# Designing a minibinder for an archaeal phosphotyrosine phosphatase domain

The target is a phosphotyrosine protein phosphatase I domain-containing protein from a Candidatus Woesearchaeota archaeon.

Target sequence: MSLTKIIAVCAANAFRSPSIEAVTRGKLSALGSTVPVLGRGVKADYWSDIVSGREEIQGQYKDAALARALAHPGNYSENIRNMLDQGADPSLVARYVLGEERLAYKLIIQRFCEELNLSLPSGFHQQLKDADLEGSHLIIASDSERKLIPDTVPESRISVLGIEDVLGGTYQDKKPVLREITSKVDRLIPEILAQYQGETQ

Starting binder sequence: MSDRFEEFFKELREISKDFSPQQRPFVKLYVSFFFEILKDILSDDDDDDDDFDDSAFATFISSLKERNLEFLNFVDNDDSSSFFKIR

Backbone model:
Amino acid sequence: MSLTKIIAVCAANAFRSPSIEAVTRGKLSALGSTVPVLGRGVKADYWSDIVSGREEIQGQYKDAALARALAHPGNYSENIRNMLDQGADPSLVARYVLGEERLAYKLIIQRFCEELNLSLPSGFHQQLKDADLEGSHLIIASDSERKLIPDTVPESRISVLGIEDVLGGTYQDKKPVLREITSKVDRLIPEILAQYQGETQ
Amino acid sequence: MSDRFEEFFKELREISKDFSPQQRPFVKLYVSFFFEILKDILSDDDDDDDDFDDSAFATFISSLKERNLEFLNFVDNDDSSSFFKIR
Repeated sequence: MSLTKIIAVCAANAFRSPSIEAVTRGKLSALGSTVPVLGRGVKADYWSDIVSGREEIQGQYKDAALARALAHPGNYSENIRNMLDQGADPSLVARYVLGEERLAYKLIIQRFCEELNLSLPSGFHQQLKDADLEGSHLIIASDSERKLIPDTVPESRISVLGIEDVLGGTYQDKKPVLREITSKVDRLIPEILAQYQGETQ
Repeated sequence: MSDRFEEFFKELREISKDFSPQQRPFVKLYVSFFFEILKDILSDDDDDDDDFDDSAFATFISSLKERNLEFLNFVDNDDSSSFFKIR
């Protein structure tokens, strides 16, 4: 039972798993480990298909995205309201909002990584594939994503952080989440490395 | 306004030549959104990190190129640009 890589996992690979990836890689580097770190989403392709228009956006996600956009202060919410008042398709507007939120997440993570002198995540919006699972320890954002991991992955290869998905939000909203991720990863990584130390020789 | 803003707008103008008339209002709205995010990020701390502006602009340009704007090509009315006025 050897460890070949660590994979941070969330739903879309848009915010939580890229953040876990960056912090994990930083912690490993500080401990002198060269174990590779990747980020993946259990539904990354599904969400990318929605944003791109290749997949229909379900009513609950559409309504939630529009509600977030219309609650946003300033010109952004006014522009969204004007689009809707002028007859724009609400599904189209909701997809637009989801795409803008993806940009916001990237910028927030960039700022966070620069402040902590961390390397950026290797990528975003990458789907977890079966080939990723071999030799991997999975750091999973929440129980919601844990439930989608194949039964073939042993529990000893899974860690769950308990970081719930909160869509949208400002940098101020995300900072506490990023600090929680950092704290949990700092405690977790030494335990993971110790678990495999007798196995990797 | 810094040199970084001038370089950013120069690059944005060059990329904008490649967008259709139907896409340009969305690009303007996306630019407006980007500056609201940037303002939020940069107003938070006392940090004056000039390097972030360069990386943020690059991220925005990459994101703009990656957006699937196919759904923005609905042109089934007299003036689709009226949907997307940017303030």

All structures and binding outcomes here are computed predictions, not assay results.

## 1. D40Q/N68L

What would you expect if D40Q/N68L were applied to the starting binder?

Expect far weaker predicted binding. Binder D40, in helix 2, lies against target T170 and Y171 and hydrogen-bonds to the Y171 backbone, while loop residue N68 has no stable contact. The variant cannot be placed reliably on the target. Losing the carboxylate may be responsible, but N68L changes too. The starting binder remains the template, the best design so far.

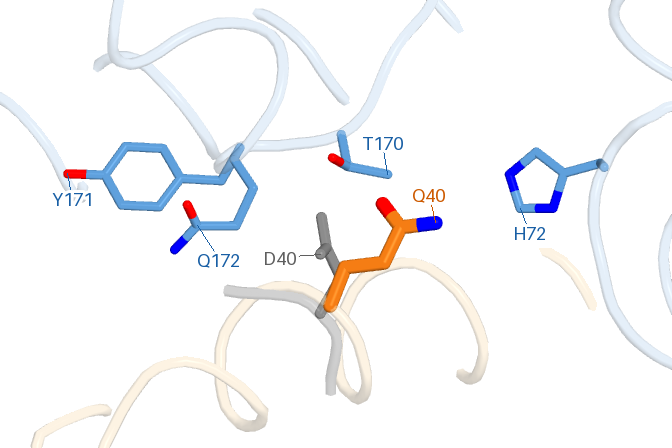
D40Q near target H72, T170, Y171 and Q172, with the old side chain gray, the new one orange and target residues blue. In every panel, a dashed line is a polar contact in that particular model; the text goes by what most predictions agree on, which may be fewer bonds.

## 2. D53I/F74D

Should I expect D53I/F74D to boost binding?

Yes, a boost is predicted. Binder position 53, in helix 3, makes no lasting contact before or after, and loop residue 74 gives up its packing on target L92. Elsewhere, binder D45 gains a salt bridge to target R111. The gain may be indirect, since neither new side chain explains it. This variant becomes the template.

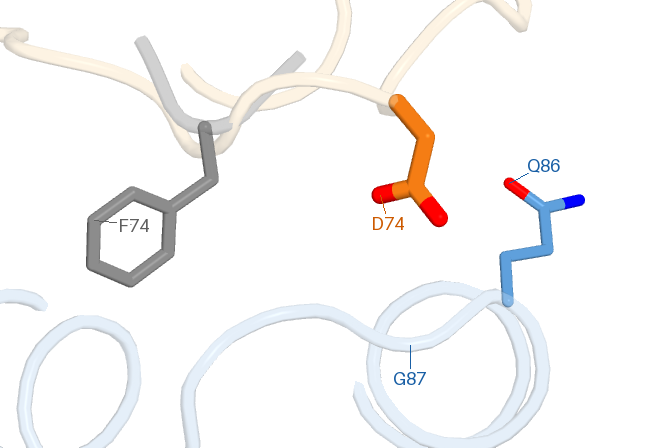
F74D near target Q86 and G87, with the old binder overlaid on the new pose.

## 3. F26L/I41D

I only have budget for variants that improve binding. Does F26L/I41D qualify?

It doesn't; predicted binding falls sharply, and no dependable pose emerges. In the template's helix 2, F26 rests on target M83 and Y96, and I41 on target L107, I108, R111 and Y171. Burying a charge in that largely hydrophobic patch is probably costly, though shrinking F26 may contribute.

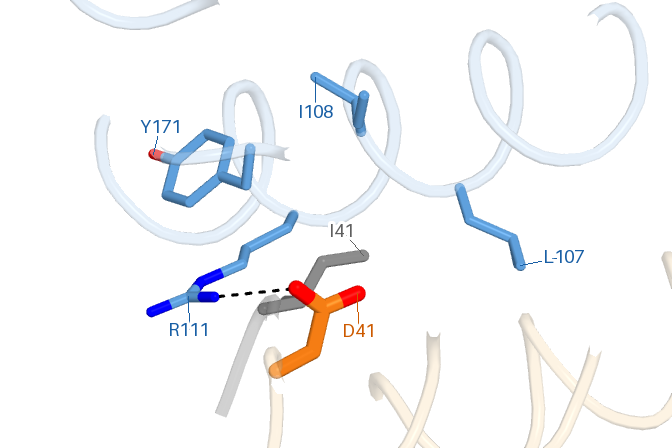
I41D with target L107, I108, R111 and Y171.

## 4. S32A/R67T

Does S32A/R67T represent an improvement in binding?

No; modelled binding is about the same. Binder S32, in helix 2, grazes target N75 and N79, and alanine just brushes N79. In the loop, threonine loses binder R67's contact with target G99. Both original side chains seem dispensable, and the template stays.

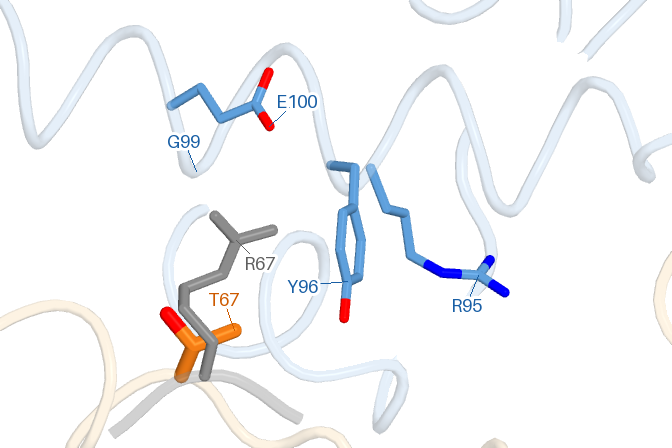
R67T near target R95, Y96, G99 and E100.

## 5. L29Q/F34Q

What would you expect from L29Q/F34Q?

Expect much weaker computed binding. In helix 2, binder L29 packs against target Y76, N79 and M83, and F34 against target L103 and L107. Both glutamines hydrogen-bond to target E100, but position 34 leaves the two leucines, and binder D45 and D49 lose their salt bridges to target R111. The new polar contacts apparently cannot replace hydrophobic burial.

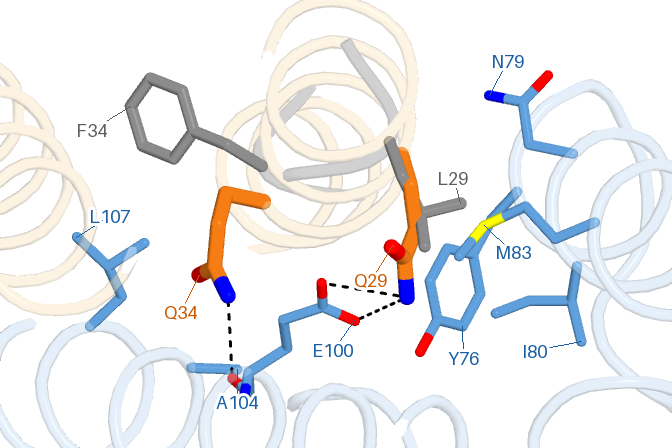
L29Q/F34Q with target Y76, N79, M83, E100, A104 and L107.

## 6. F33N/R67M

Should I expect F33N/R67M to strengthen binding?

No, expect little predicted change. Binder F33, in helix 2, covers target Y76, E100 and A104, and asparagine still reaches Y76 and E100. Methionine at binder position 67 loses touch with target G99. The ring at 33 seems less important than its contacts suggest, and the template stays.

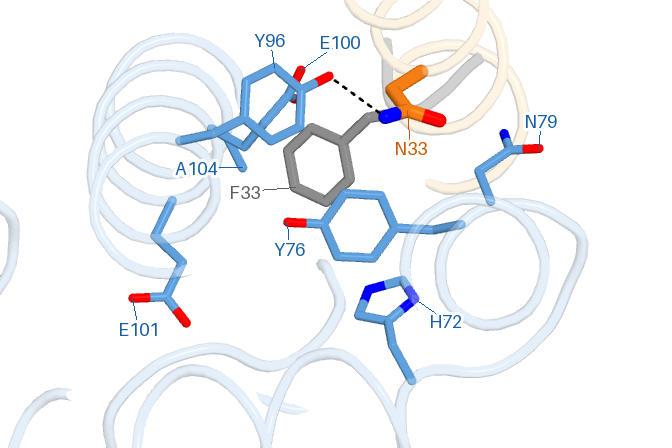
F33N with target Y76, E100 and A104.

## 7. F33G/L69V

With a budget only for improvements, does F33G/L69V qualify?

It doesn't; predicted binding is flat. Glycine leaves binder position 33 only skimming target Y76 and E100, and shortening loop residue L69 removes its contact with target Y96. New contacts may compensate: binder F26 reaches target V93, and binder S32 hydrogen-bonds to target N79. Neither substitution is kept.

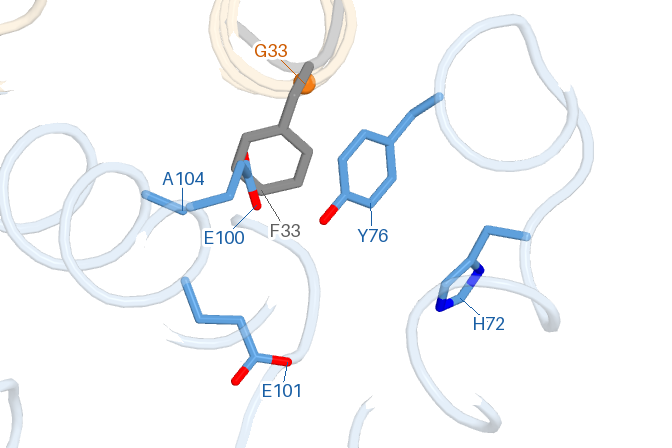
F33G near target Y76, E100 and A104.

## 8. D40T/L42R

Is D40T/L42R an improvement in binding?

No, it is a predicted regression. Threonine at binder position 40 hardly reaches target Y171 and loses the hydrogen bond to its backbone. Binder position 42, also in helix 2, only grazes target R111 either way, though arginine brings a like charge near it. The links from binder D44 to target Q172 and binder D45 to target R111 also vanish. Either substitution could be loosening this end of the helix.

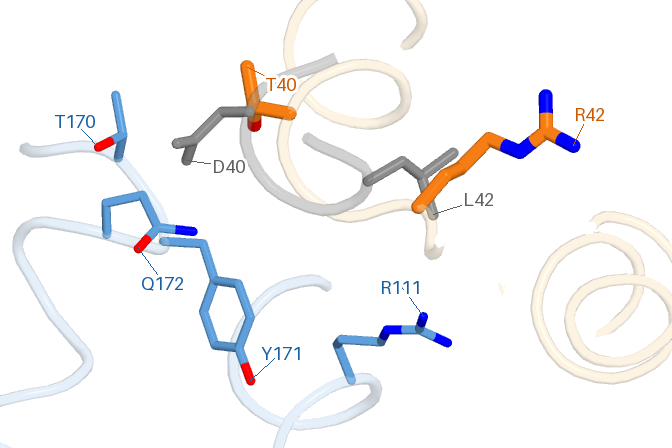
D40T/L42R with target R111, T170, Y171 and Q172.

## 9. L29A/F33L

What would you expect if the binder carried L29A/F33L?

Expect roughly unchanged predicted binding. Alanine at binder position 29 keeps target Y76 but releases N79 and M83, which binder K28 and P25 respectively pick up. Leucine at 33 retains target Y76 and E100 and trades A104 for H72. Smaller nonpolar residues appear acceptable here, but the template stays.

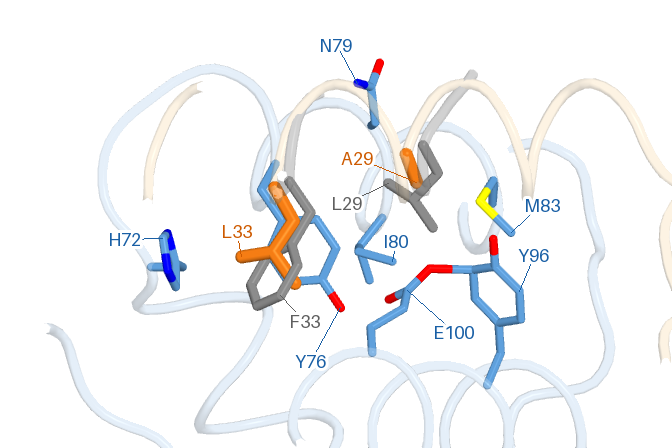
L29A/F33L with target H72, Y76, N79, M83 and E100.

## 10. S32E/R67D

Should I expect a binding boost from S32E/R67D?

No, modelled binding holds about level. Binder E32 hydrogen-bonds to target N79, and binder D67 swaps the contact with target G99 for a salt bridge to target K106. Such exposed polar pairs may gain little over contact with water. Neither substitution is carried forward.

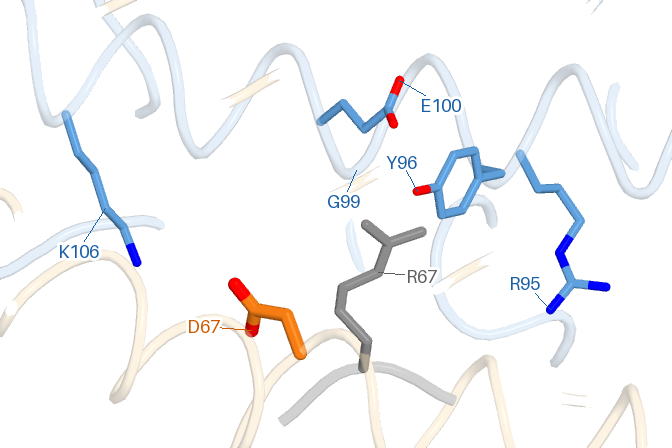
R67D with target Y96, G99, E100 and K106.

## 11. V27L/S43W

If I can afford only variants that bind better, does V27L/S43W qualify?

It doesn't; computed binding hardly moves. Both positions lie in binder helix 2, and 27 has no steady target contact with either residue. Tryptophan at 43 leans on target Q172, which serine only brushed, but binder F26, Y30 and F33 each lose some packing. These effects may cancel, and the template stays.

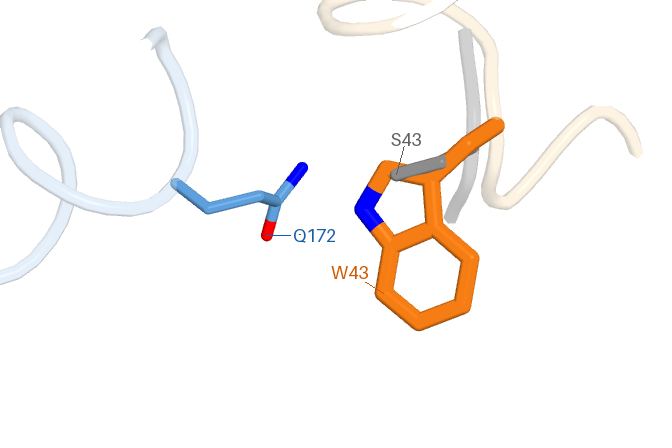
S43W beside target Q172.

## 12. D49E/L72Y

Does D49E/L72Y improve binding?

No; it is predicted to be neither better nor worse. Binder loop residue D49 forms a salt bridge with target R111 but sits near the like-charged target E114. Glutamate gives up both the attraction and the repulsion, which may balance. Tyrosine at binder loop position 72 loses leucine's contact with target L92. The template is unchanged.

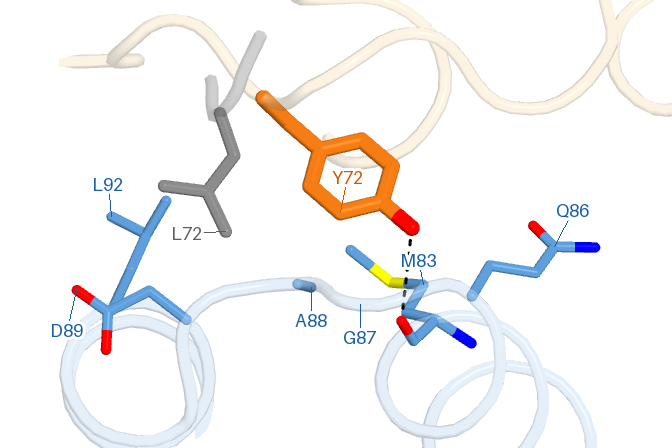
L72Y near target M83, Q86 and L92.

## 13. S32V/D40E

What would you expect from applying S32V/D40E?

Expect stronger predicted binding. Binder V32 packs on target N75 and Y76, where serine offered only glancing contact with N75 and N79. Binder E40 keeps aspartate's packing on target T170 and Y171 and hydrogen-bonds to the backbones of both Y171 and Q172. Valine's nonpolar surface and glutamate's longer reach could each help, but neither is tried alone. This variant becomes the template.

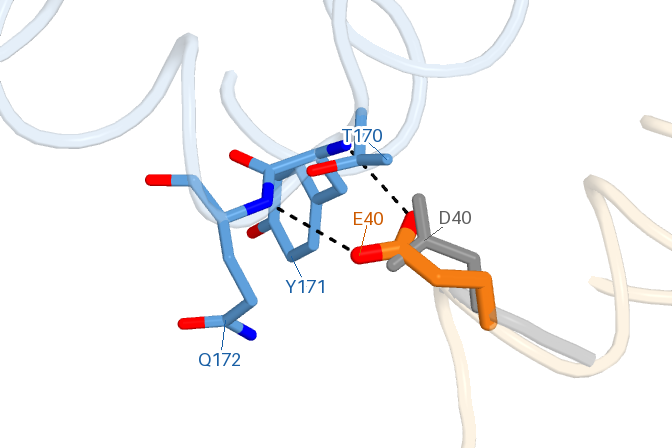
D40E with target T170, Y171 and Q172.

## 14. K10E/E70P

Should I expect K10E/E70P to raise binding?

No, expect essentially no predicted change. Binder position 10, in helix 1, has no lasting target contact with either charge. Proline at loop position 70 gains contact with target L92 and Y96, while neighboring binder F71 lets go of target G53, L92 and R95. The loop seems to trade one foothold for another, and the template stays.

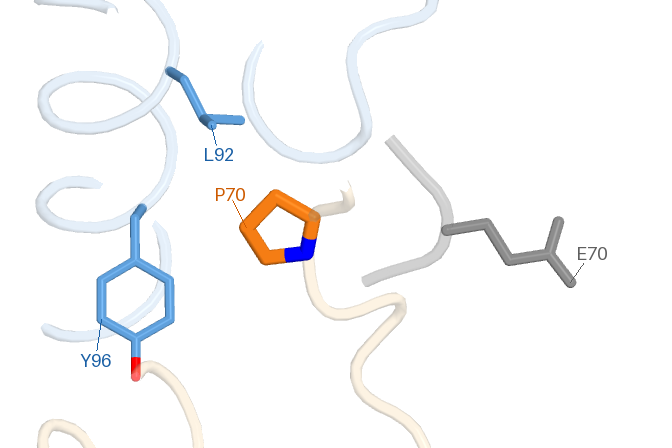
E70P with target L92 and Y96, with the old binder overlaid on the new pose.

## 15. E36L/I37P

My budget covers only gains in binding. Does E36L/I37P qualify?

It doesn't; predicted binding drops steeply. Leucine at binder position 36 still touches target Y76 but loses glutamate's hydrogen bond to target H72. Proline at 37 keeps isoleucine's contact with target A104 and adds L107, yet the pose shifts and binder V32 leaves target N75 and Y76. Proline cannot donate a backbone hydrogen bond and may distort helix 2, although E36L could share the blame.

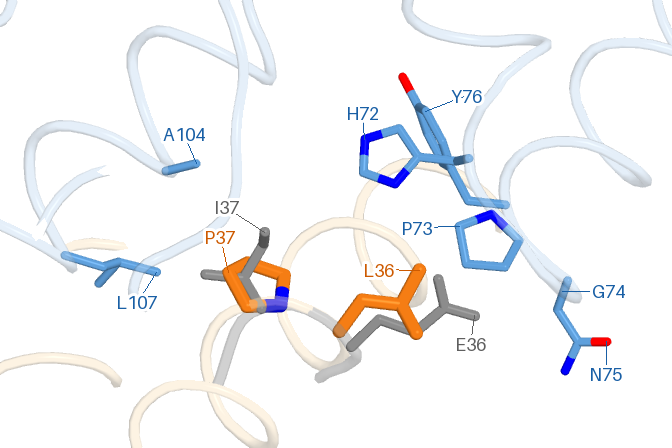
E36L/I37P with target H72, N75, Y76, A104 and L107.

## 16. F26W/I41F

Does F26W/I41F represent an improvement in binding?

No, a regression is predicted. Tryptophan at binder position 26 moves from target M83 toward L92 and V93, staying on Y96 but losing the backbone hydrogen bond to it. Binder F71 loses its hold on target G53, L92 and R95. Binder F41 touches the same target residues as isoleucine. The larger rings may fit less well, though the contacts do not show which is responsible.

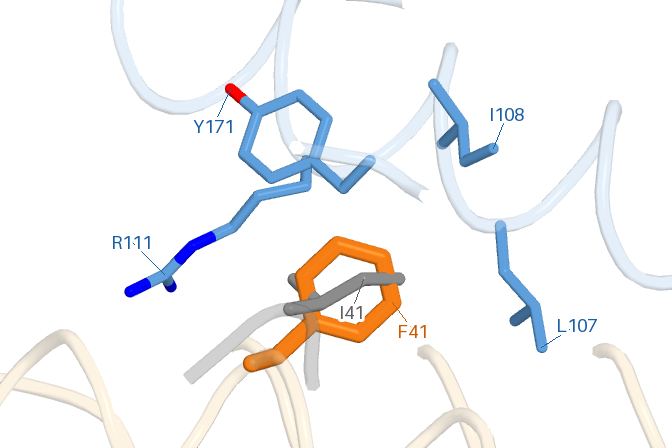
I41F with target L107, I108, R111 and Y171.

## What this target wants

The best design is variant 13, which carries S32V/D40E/D53I/F74D and is predicted to bind better than the starting binder.

Final binder sequence: MSDRFEEFFKELREISKDFSPQQRPFVKLYVVFFFEILKEILSDDDDDDDDFIDSAFATFISSLKERNLEFLNDVDNDDSSSFFKIR

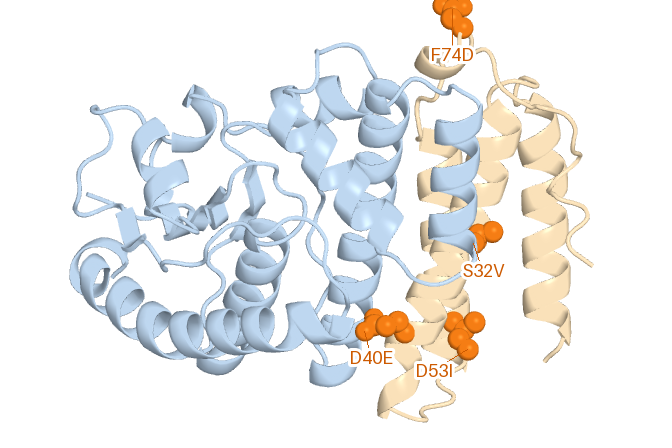
The final complex, with the target pale blue, the binder pale orange and side chains that differ from the start as orange spheres.

The predictions favor an unbroken binder helix 2 with a hydrophobic face: F26 on target M83 and Y96, Y30 and F34 on target L103, I37 on target A104, and I41 among target L107, I108, R111 and Y171. Valine at binder position 32 adds packing on target N75 and Y76. From helix 3, binder F52, S55, T59 and F60 support the interface along target L103 to E114, though none is varied.

Acidic binder residues appear to suit the edge of that face: E36 at target H72, E40 at the backbone of target Y171 and Q172, D44 at target Q172 and D45 at target R111. Binder positions 33 and 67 tolerate very different side chains, and 29 accepts alanine.

The predictions argue against proline within helix 2, glutamines at 29 and 34 together, neutral replacements at 40, and changing the F26 and I41 pair, whether to add charge or bulk. Because substitutions always come in pairs, these position-by-position preferences remain inferences.